# Design review: an antibody Fv against a bacterial DUF465 protein

The target is a bacterial DUF465 domain-containing protein.

Target sequence: MATLARSCVLLIPPTAKQEDATMQSAHLTALEAKHATLDRQISVETHRPAPDQSLLSSLKKRKLQVKQEISSL

Starting Fv, with heavy chain (HC) and light chain (LC) each numbered sequentially: VH: QVQLVQSGAEVKKPGSSVKVSCKASGYIFTDYVIHWVRQAPGQGLEWIGVINPHFGRTAYNQKFKGRATITADKSTSTAYMELSSLRSEDTAVYYCARPPDELLEDIHPMGVWGQGTLVTVSS VL: QIQLTQSPSSLSASVGDRVTITCSASSSINYIYWYQQKPGKAPKAWIYKTSNLQSGVPSRFSGSGSGTDYTLTISSLQPEDFATYYCQQDSSDPTTFGGGTKVEIK

Backbone model:
């Protein structure tokens, strides 16, 4: 899908709280990227003829950790 | 094989804008964020901002908000940083950088760096 | 934003010396990251999460610290260690860097 970053968010903070959605952080941006990359790598490994179950377990555990960290922002 | 290759040096007048490119190769461009960092001559490093090319989401150092615009073109695997209303203190080497390949642990935020682009703002 | 103050700003030392570089944060942070930069080149990731060496970094390098005070130590300085070292935090937005410590070897 097309990227709409400038039109979506970023010139004016919309909320009174200091944890608002307009405060784009390097941390949130990095976590979103990591989550998406882990999701893609899990898909790649799952589709291998003989998937490595230890690697899959580690990737899924890491993906959950990243999701939890995103949710706590 | 992972490379970030930046556009060439530029000389600009105060008040103008500059747009620096960063072409990624050797990996899936949308898998990693791209940071922009600058270094004035003889000075330290200063973070400008970051883009997630997958979603197009950006975050900026407040110092540059309103003057810096970071974008990405998925079709060419290229990130851009545009800085407007240039001043002499904007003279610096501008770098793009991405995290290293490690997925299972958080490691350095910036492991793969472009070669740098010197932007000179002469008054 | 969190300021990182590195000291010393520069130092000159002999091959074989033990070198310690400090990085002090204006408020508590979770981790520090270190970069090595040689003249005319981009920085290289060196130490992550305070004490972990990047792949390829010699074991004479170490990192330690917590809270506001962090160090990078070179146990036996080598000629190839001539560089400027920068610390970085990403515990609080915006991510910030220290001013650097230039290590000169005669």
């Amino acid at each position: 899908m097309a990227t709409l970053a400038r039109s979506c968010v970023l010139l004016i903070p919309p909320t009174a709280k200091q944890e608002d959605a307009t405060m784009q952080s390097a941390h949130l941006t990095a976590l979103e990227a990591k989550h998406a990359t882990l999701d893609r790598q899990i898909s790649v490994e799952t589709h291998r003829p003989a998937p490595d179950q230890s690697l899959l377990s580690s990737l899924k555990k890491r993906k959950l950790q990243v999701k939890q960290e995103i949710s706590s922002l | 094989q992972v490379q970030l290759v930046q556009s060439g040096a530029e000389v600009k007048k105060p008040g103008s804008s500059v747009k620096v490119s960063c072409k990624a190769s050797g990996y899936i461009f949308t898998d990693y964020v791209i940071h922009w960092v600058r270094q004035a001559p003889g000075q330290g490093l200063e973070w400008i901002g970051v883009i997630n090319p997958h979603f197009g989401r950006t975050a900026y150092n407040q110092k540059f908000k309103g003057r810096a615009t970071i974008t990405a073109d998925k079709s060419t695997s290229t990130a851009y940083m545009e800085l407007s209303s240039l001043r002499s203190e904007d003279t610096a080497v501008y770098y793009c950088a991405r995290p290293p390949d490690e997925l299972l642990e958080d490691i350095h935020p910036m492991g793969v760096w472009g070669q740098g682009t010197l932007v000179t703002v002469s008054s | 934003q969190i300021q990182l103050t590195q000291s010393p700003s520069s130092l000159s030392a002999s091959v074989g010396d033990r070198v310690t570089i400090t990085c002090s944060a204006s408020s508590s942070i979770n981790y520090i990251y270190w970069y090595q930069q040689k003249p005319g080149k981009a920085p290289k990731a060196w130490i992550y999460k305070t004490s972990n060496l990047q792949s390829g970094v010699p074991s004479r390098f170490s990192g330690s610290g917590s809270g506001t005070d962090y160090t990078l130590t070179i146990s036996s300085l080598q000629p190839e260690d001539f560089a400027t070292y920068y610390c970085q935090q990403d515990s609080s937005d915006p991510t910030t860097f220290g001013g650097g410590t230039k290590v000169e070897i005669k």

All structures here are computed, and every verdict on binding is a prediction drawn from a modeled interface, not a measurement.

## 1. HC I28T

HC I28T, in CDR-H1, is predicted to weaken binding. HC Ile28 rests against target Arg40, whereas the threonine mutant cannot be placed reliably on the target. A shorter, more polar side chain may cover the aliphatic stem of that arginine less well. The starting Fv remains the parent sequence.

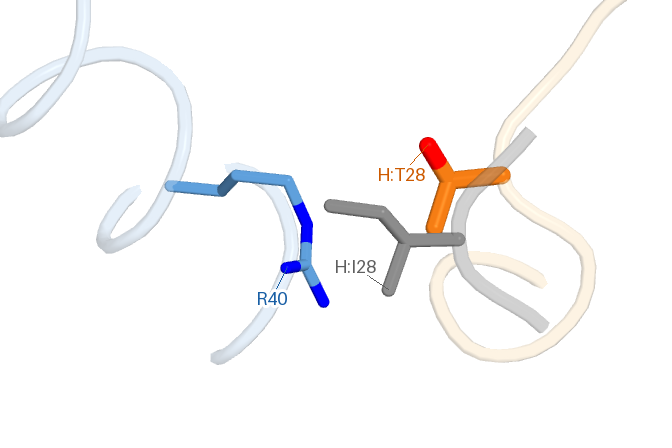
HC I28T beside target Arg40, with the old side chain in gray, the new one in orange and the target in blue. In every panel, a dashed line is a polar contact in that particular model; only those that persist from model to model count as bonds in the text.

## 2. HC L104Y

The CDR-H3 substitution HC L104Y is predicted to weaken binding. HC Leu104 lies against Ser58 and Leu59 on a target helix. The mutant's placement is uncertain, so it is only an inference that this site suits a compact leucine better than a long aromatic side chain.

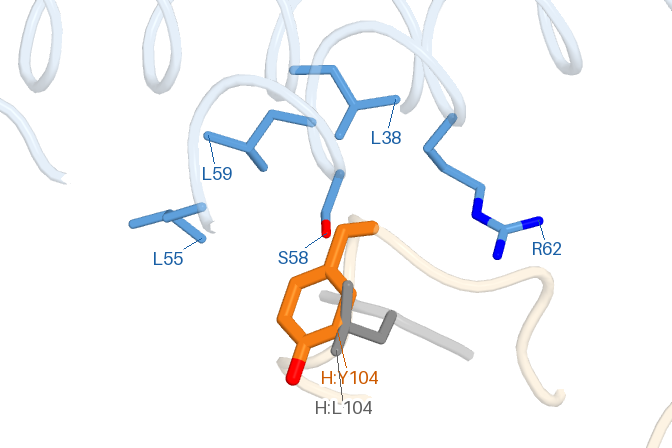
HC L104Y with target Leu38, Leu55, Ser58, Leu59 and Arg62.

## 3. HC L104P

With HC L104P, binding is again predicted to weaken. No dependable model of the complex emerges. Proline has less reach toward target Ser58 and Leu59 than leucine and also restricts the loop backbone, either of which could matter. HC Leu104 stays.

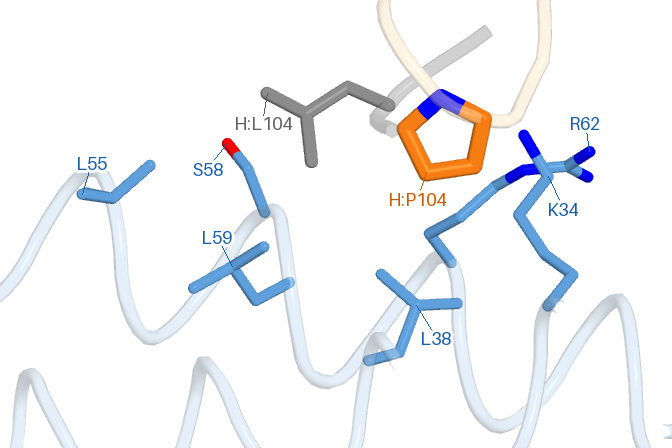
HC L104P laid onto the earlier design's pose, near target Lys34, Leu38, Ser58 and Leu59.

## 4. HC V50L

HC V50L, in CDR-H2, is predicted to leave binding about the same. Leucine meets target Ala26 and Thr29 as valine does, but the Fv shifts. HC Arg57 picks up target Thr29, HC Ala59 trades target Gln24 for Ala26, and LC Asp93 leaves target Ser25. These changes appear to cancel, and the parent sequence is kept.

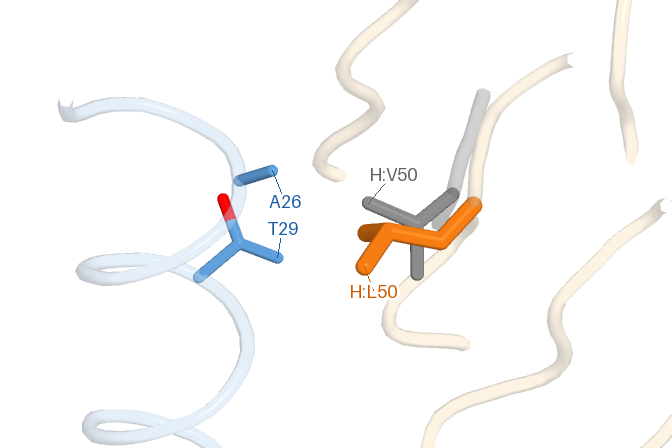
HC V50L beside target Ala26 and Thr29.

## 5. HC N52M

Also in CDR-H2, HC N52M is predicted to weaken binding. HC Asn52 sits against target Ala33, and the mutant has no well-defined binding mode. An alanine lets a partner come close to its helix, so there may be too little room for the longer methionine.

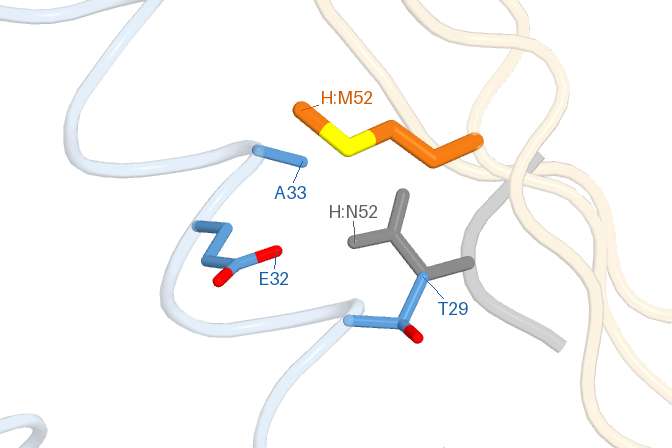
HC N52M with target Thr29, Glu32 and Ala33.

## 6. HC L103T

The prediction for HC L103T, in CDR-H3, is weaker binding. HC Leu103 spans target Thr37 and Gln41, a helical turn apart. The mutant's geometry is too uncertain to read, but threonine plausibly lacks the length and nonpolar surface to cover that stretch.

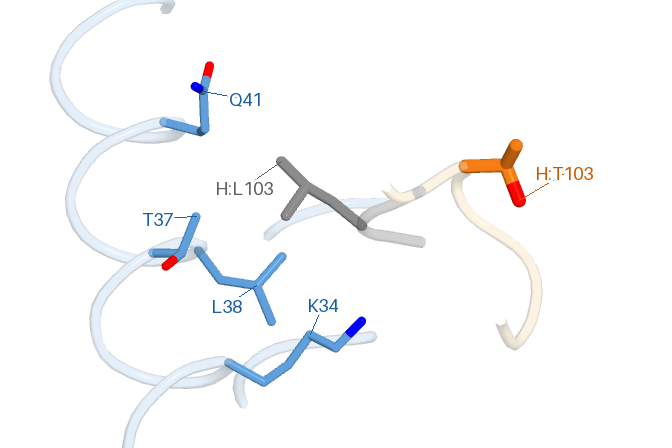
HC L103T laid onto the earlier design's pose, with target Lys34, Thr37, Leu38 and Gln41.

## 7. LC T95Y

LC T95Y, in CDR-L3, is predicted to strengthen binding greatly. LC Thr95 has no consistent contact with the target, while tyrosine reaches target Ala26. The Fv shifts, and HC Ala59 loses target Gln24. The ring probably helps bury the alanine's methyl group, which HC Trp47 and Val50 also touch. This mutant becomes the parent sequence.

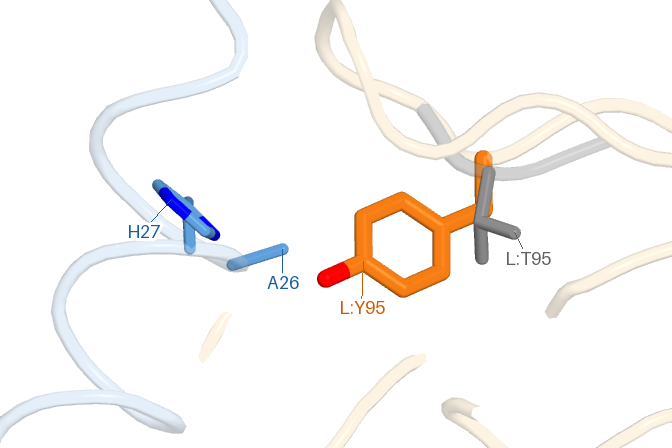
LC T95Y beside target Ala26 and His27.

## 8. HC D31W

In CDR-H1, HC D31W is predicted to weaken binding. Like HC Asp31, tryptophan touches target Thr37 and hydrogen-bonds to it through the backbone. It also lies against target Arg40 and Gln41, but gives up the salt bridge to Arg40. The added surface apparently does not repay the lost charge pairing.

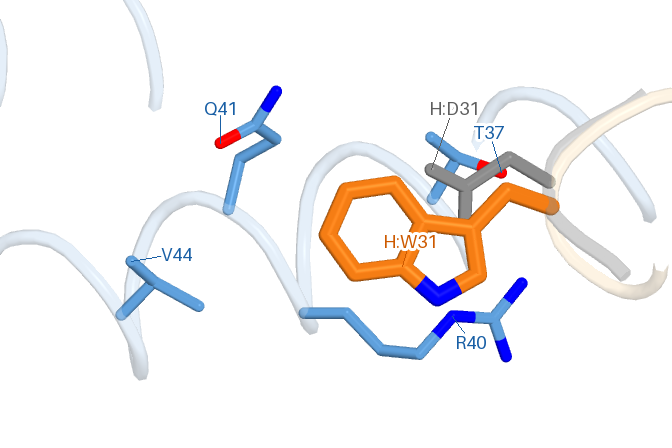
HC D31W with target Thr37, Arg40, Gln41 and Val44.

## 9. HC D106N and LC Y95R

Together, HC D106N and LC Y95R are predicted to weaken binding sharply. In the parent sequence, HC Asp106 of CDR-H3 forms salt bridges with target Lys34 and Arg62, and LC Tyr95 covers target Ala26. The mutant cannot be positioned with confidence. Removing the negative charge or putting a positive one beside the alanine could each be costly, and this pairing cannot separate them.

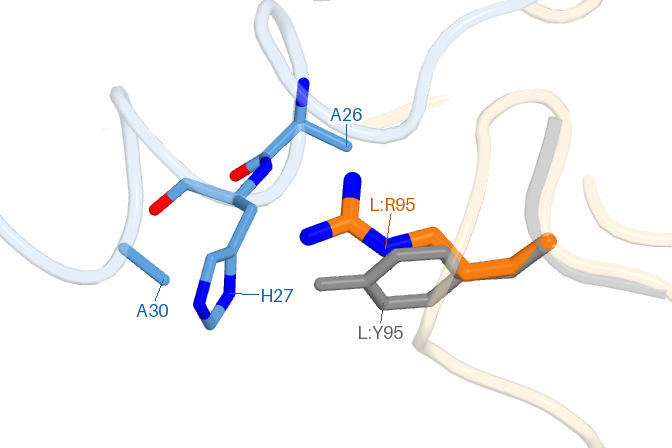
LC Y95R laid onto the earlier design's pose, near target Ala26, His27 and Ala30.

## 10. HC D106H

HC D106H alone is predicted to weaken binding by a large margin. Histidine touches and hydrogen-bonds to target Arg62, but the salt bridges to Lys34 and Arg62 are gone. Although HC Asp106 lies near the like-charged target Glu69, its attraction to the basic residues seems to far outweigh that repulsion.

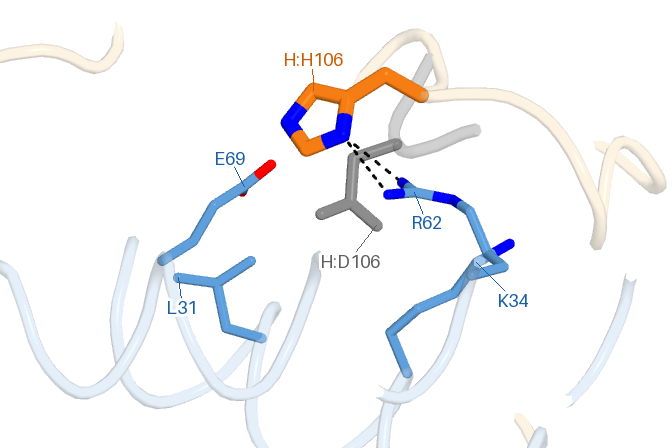
HC D106H among target Leu31, Lys34, Arg62 and Glu69.

## 11. HC V33T and LC N30L

Combining HC V33T with LC N30L is predicted to weaken binding severely. HC Val33, in CDR-H1, contacts target Thr29, while LC Asn30, in CDR-L1, has no lasting target contact. The mutant gives no trustworthy complex. Placing a hydroxyl in a nonpolar contact is a plausible cause, but an effect of the LC substitution cannot be excluded.

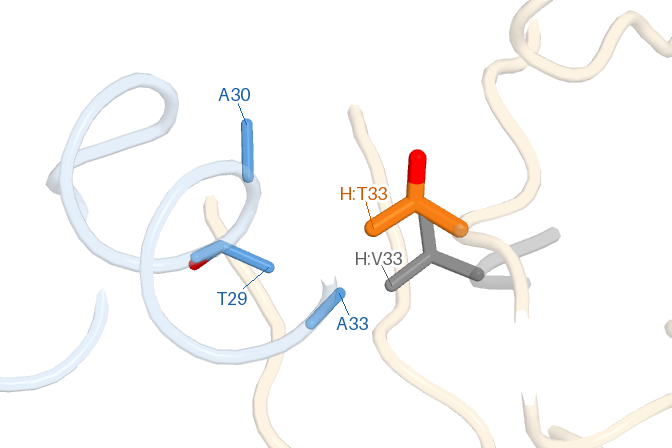
HC V33T with target Thr29, Ala30 and Ala33.

## 12. HC R57K and HC L104Y

The pair HC R57K and HC L104Y is predicted to weaken binding. In CDR-H2, lysine keeps arginine's salt bridge to target Glu32 but not its close packing there. HC Tyr104 retains target Ser58 and Leu59 and adds Leu55, while HC Leu103 loses target Thr37. The tyrosine may disturb its neighbor, which would fit mutant 2, though neither substitution is isolated here.

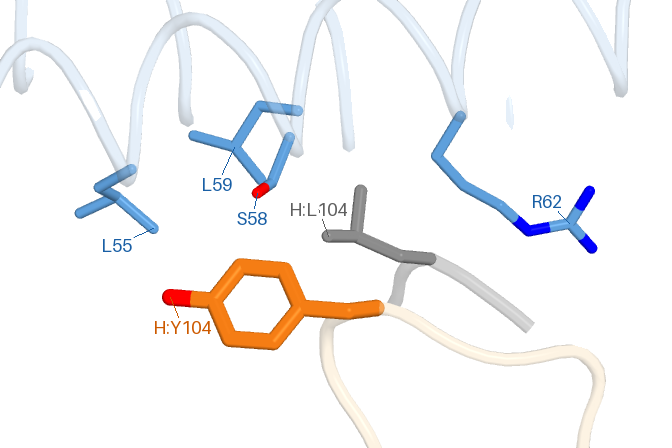
HC L104Y beside target Leu55, Ser58, Leu59 and Arg62.

## 13. HC L103F

Predicted binding is essentially unchanged by HC L103F. Phenylalanine meets target Thr37 and Gln41, just as leucine does. Taken with the threonine in mutant 6, this suggests that the position needs a sizable hydrophobic side chain but tolerates different shapes. The parent sequence keeps leucine.

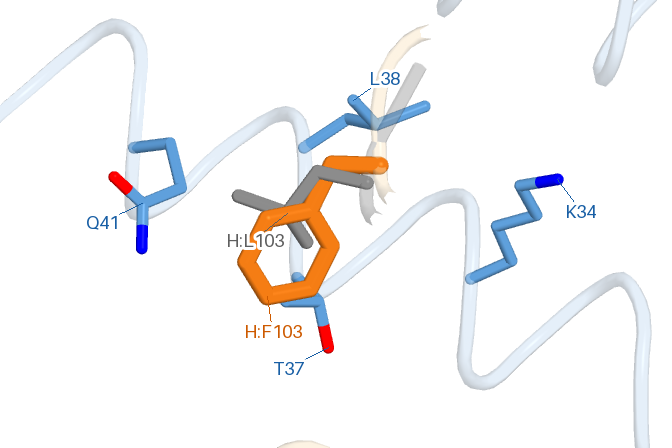
HC L103F with target Lys34, Thr37, Leu38 and Gln41.

## 14. HC V50I and HC I51L

The adjacent CDR-H2 substitutions HC V50I and HC I51L are predicted to strengthen binding. HC Ile50 keeps target Ala26 and Thr29 and extends to Ala30. HC Ile51 only grazes target Thr29, and its replacement makes no stable contact. Elsewhere, HC Leu103 gains target Leu38 and Leu59.

Isoleucine adds a carbon while preserving valine's beta branch, which might explain the contrast with leucine in mutant 4, but the credit belongs to the pair. Both substitutions enter the parent sequence.

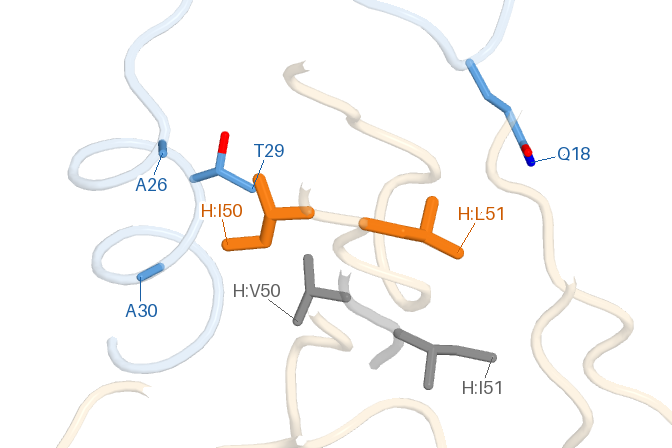
HC V50I and HC I51L with target Gln18, Ala26, Thr29 and Ala30.

## 15. HC R57K

On its own, HC R57K is predicted to make little difference to binding. The salt bridge to target Glu32 survives, while packing moves from target Thr29 and Glu32 to Gln24. HC His54 gains target Ala36 and LC Asp93 gains target Ala26, but HC Leu103 loses target Leu59 and HC Glu102 loses its backbone hydrogen bond to target Lys34.

Either positive side chain seems adequate, which points toward the tyrosine as the liability in mutant 12. Arginine is retained.

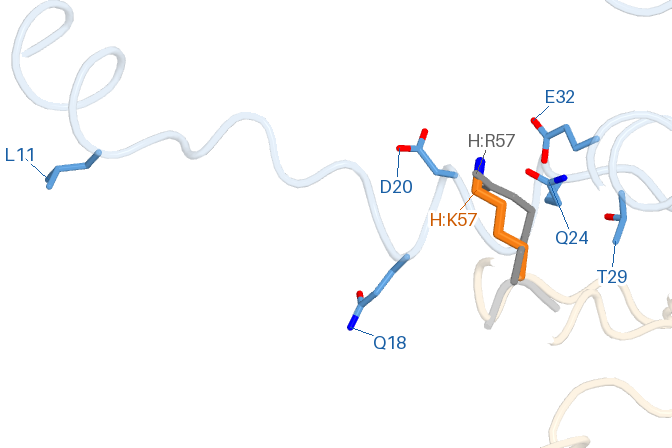
HC R57K with target residues including Gln24, Thr29 and Glu32.

## 16. LC Y95D

LC Y95D is predicted to weaken binding. Aspartate only brushes target Ala26, which the tyrosine covers. HC Leu103 also loses target Leu38 and Leu59, and the backbone hydrogen bond from HC Glu102 to target Lys34 disappears. A short, charged side chain is probably a poor cover for a methyl group, and LC Tyr95 stays.

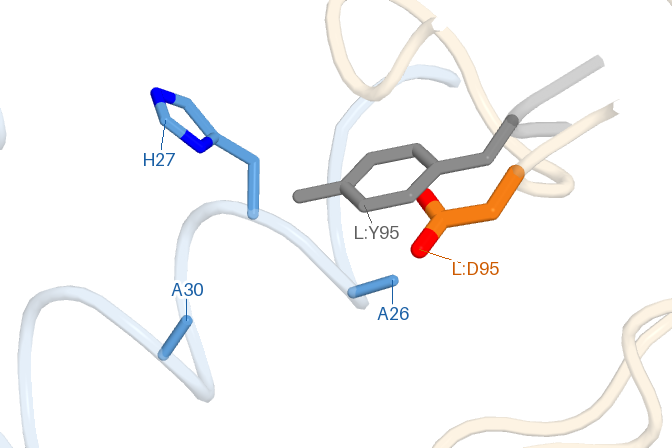
LC Y95D near target Ala26, His27 and Ala30.

## 17. HC P100D

In CDR-H3, HC P100D is predicted to strengthen binding. Neither residue holds a contact with the target, but the interactions around target Lys34 rearrange. Backbone hydrogen bonds from HC Glu102 and Glu105 give way to salt bridges from HC Asp101 and Asp106, the latter restoring a pairing seen in earlier designs.

The effect appears indirect: removing proline may let the loop settle differently, and the added negative charge may suit this basic patch. The substitution joins the parent sequence.

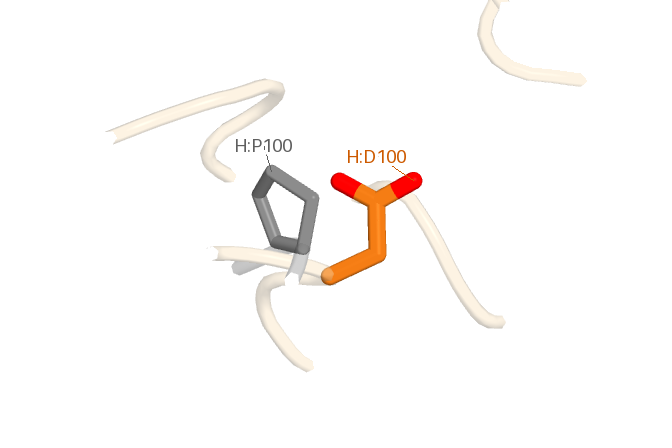
HC P100D, with no target residue close enough to be drawn.

## 18. HC D31H

Binding is predicted to weaken with HC D31H. Histidine preserves the contact and backbone hydrogen bond with target Thr37 and leans on target Arg40, but forms no salt bridge. As with tryptophan, touching the arginine seems to be no substitute for pairing with its charge. HC Asp31 is kept.

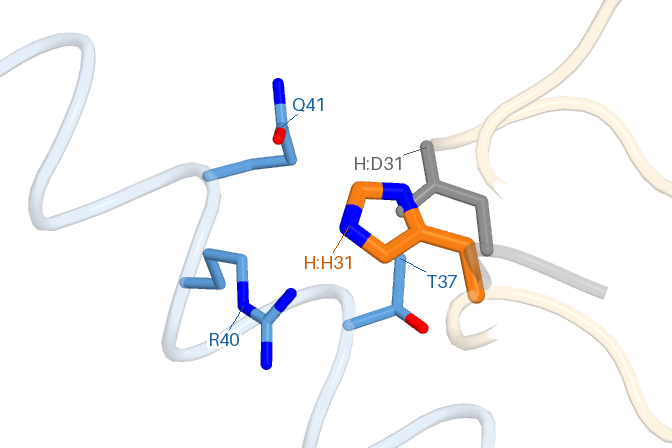
HC D31H with target Thr37, Arg40 and Gln41.

## The best design and what the target favors

The best design in the series is mutant 17, which carries HC V50I, I51L and P100D with LC T95Y. It is predicted to bind far more strongly than the starting Fv, and its interface is modeled with confidence.

Final sequence: VH: QVQLVQSGAEVKKPGSSVKVSCKASGYIFTDYVIHWVRQAPGQGLEWIGILNPHFGRTAYNQKFKGRATITADKSTSTAYMELSSLRSEDTAVYYCARPDDELLEDIHPMGVWGQGTLVTVSS VL: QIQLTQSPSSLSASVGDRVTITCSASSSINYIYWYQQKPGKAPKAWIYKTSNLQSGVPSRFSGSGSGTDYTLTISSLQPEDFATYYCQQDSSDPYTFGGGTKVEIK

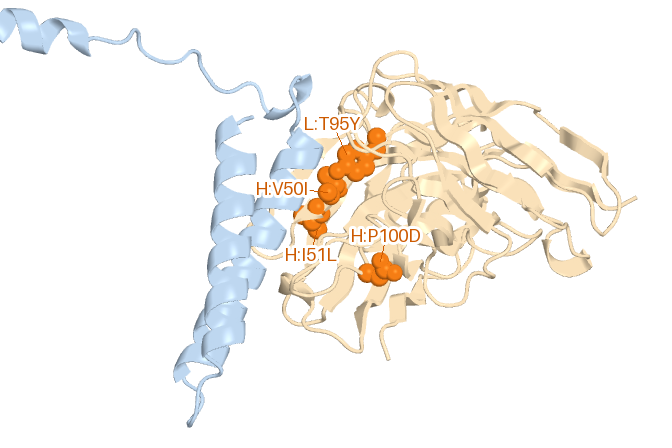
The whole final complex, with the target in pale blue, the Fv in pale orange and side chains that differ from the start as orange spheres.

The predictions favor complementary charges along the target's helices. Acidic side chains belong at HC 31, facing target Arg40, at HC 101, facing target Lys34, and at HC 106, between target Lys34 and Arg62. Target Glu32 accepts arginine or lysine at HC 57. At HC 100, aspartate is preferred to proline despite having no steady target contact.

They also favor close nonpolar cover of target Ala26, Thr29 and Ala30, supplied by LC Tyr95 and HC Val33, Trp47 and Ile50, the last assessed only alongside HC Leu51. HC 103 suits leucine or phenylalanine near target Gln41, while leucine is the best residue tried at HC 104, against target Ser58 and Leu59.

The models argue against neutralizing HC Asp31 or Asp106, putting a short polar or charged residue at LC 95, and placing threonine at HC 28 or 103, methionine at HC 52, or tyrosine or proline at HC 104. Where a bulkier residue adds contact at the price of a salt bridge, the predictions favor keeping the salt bridge.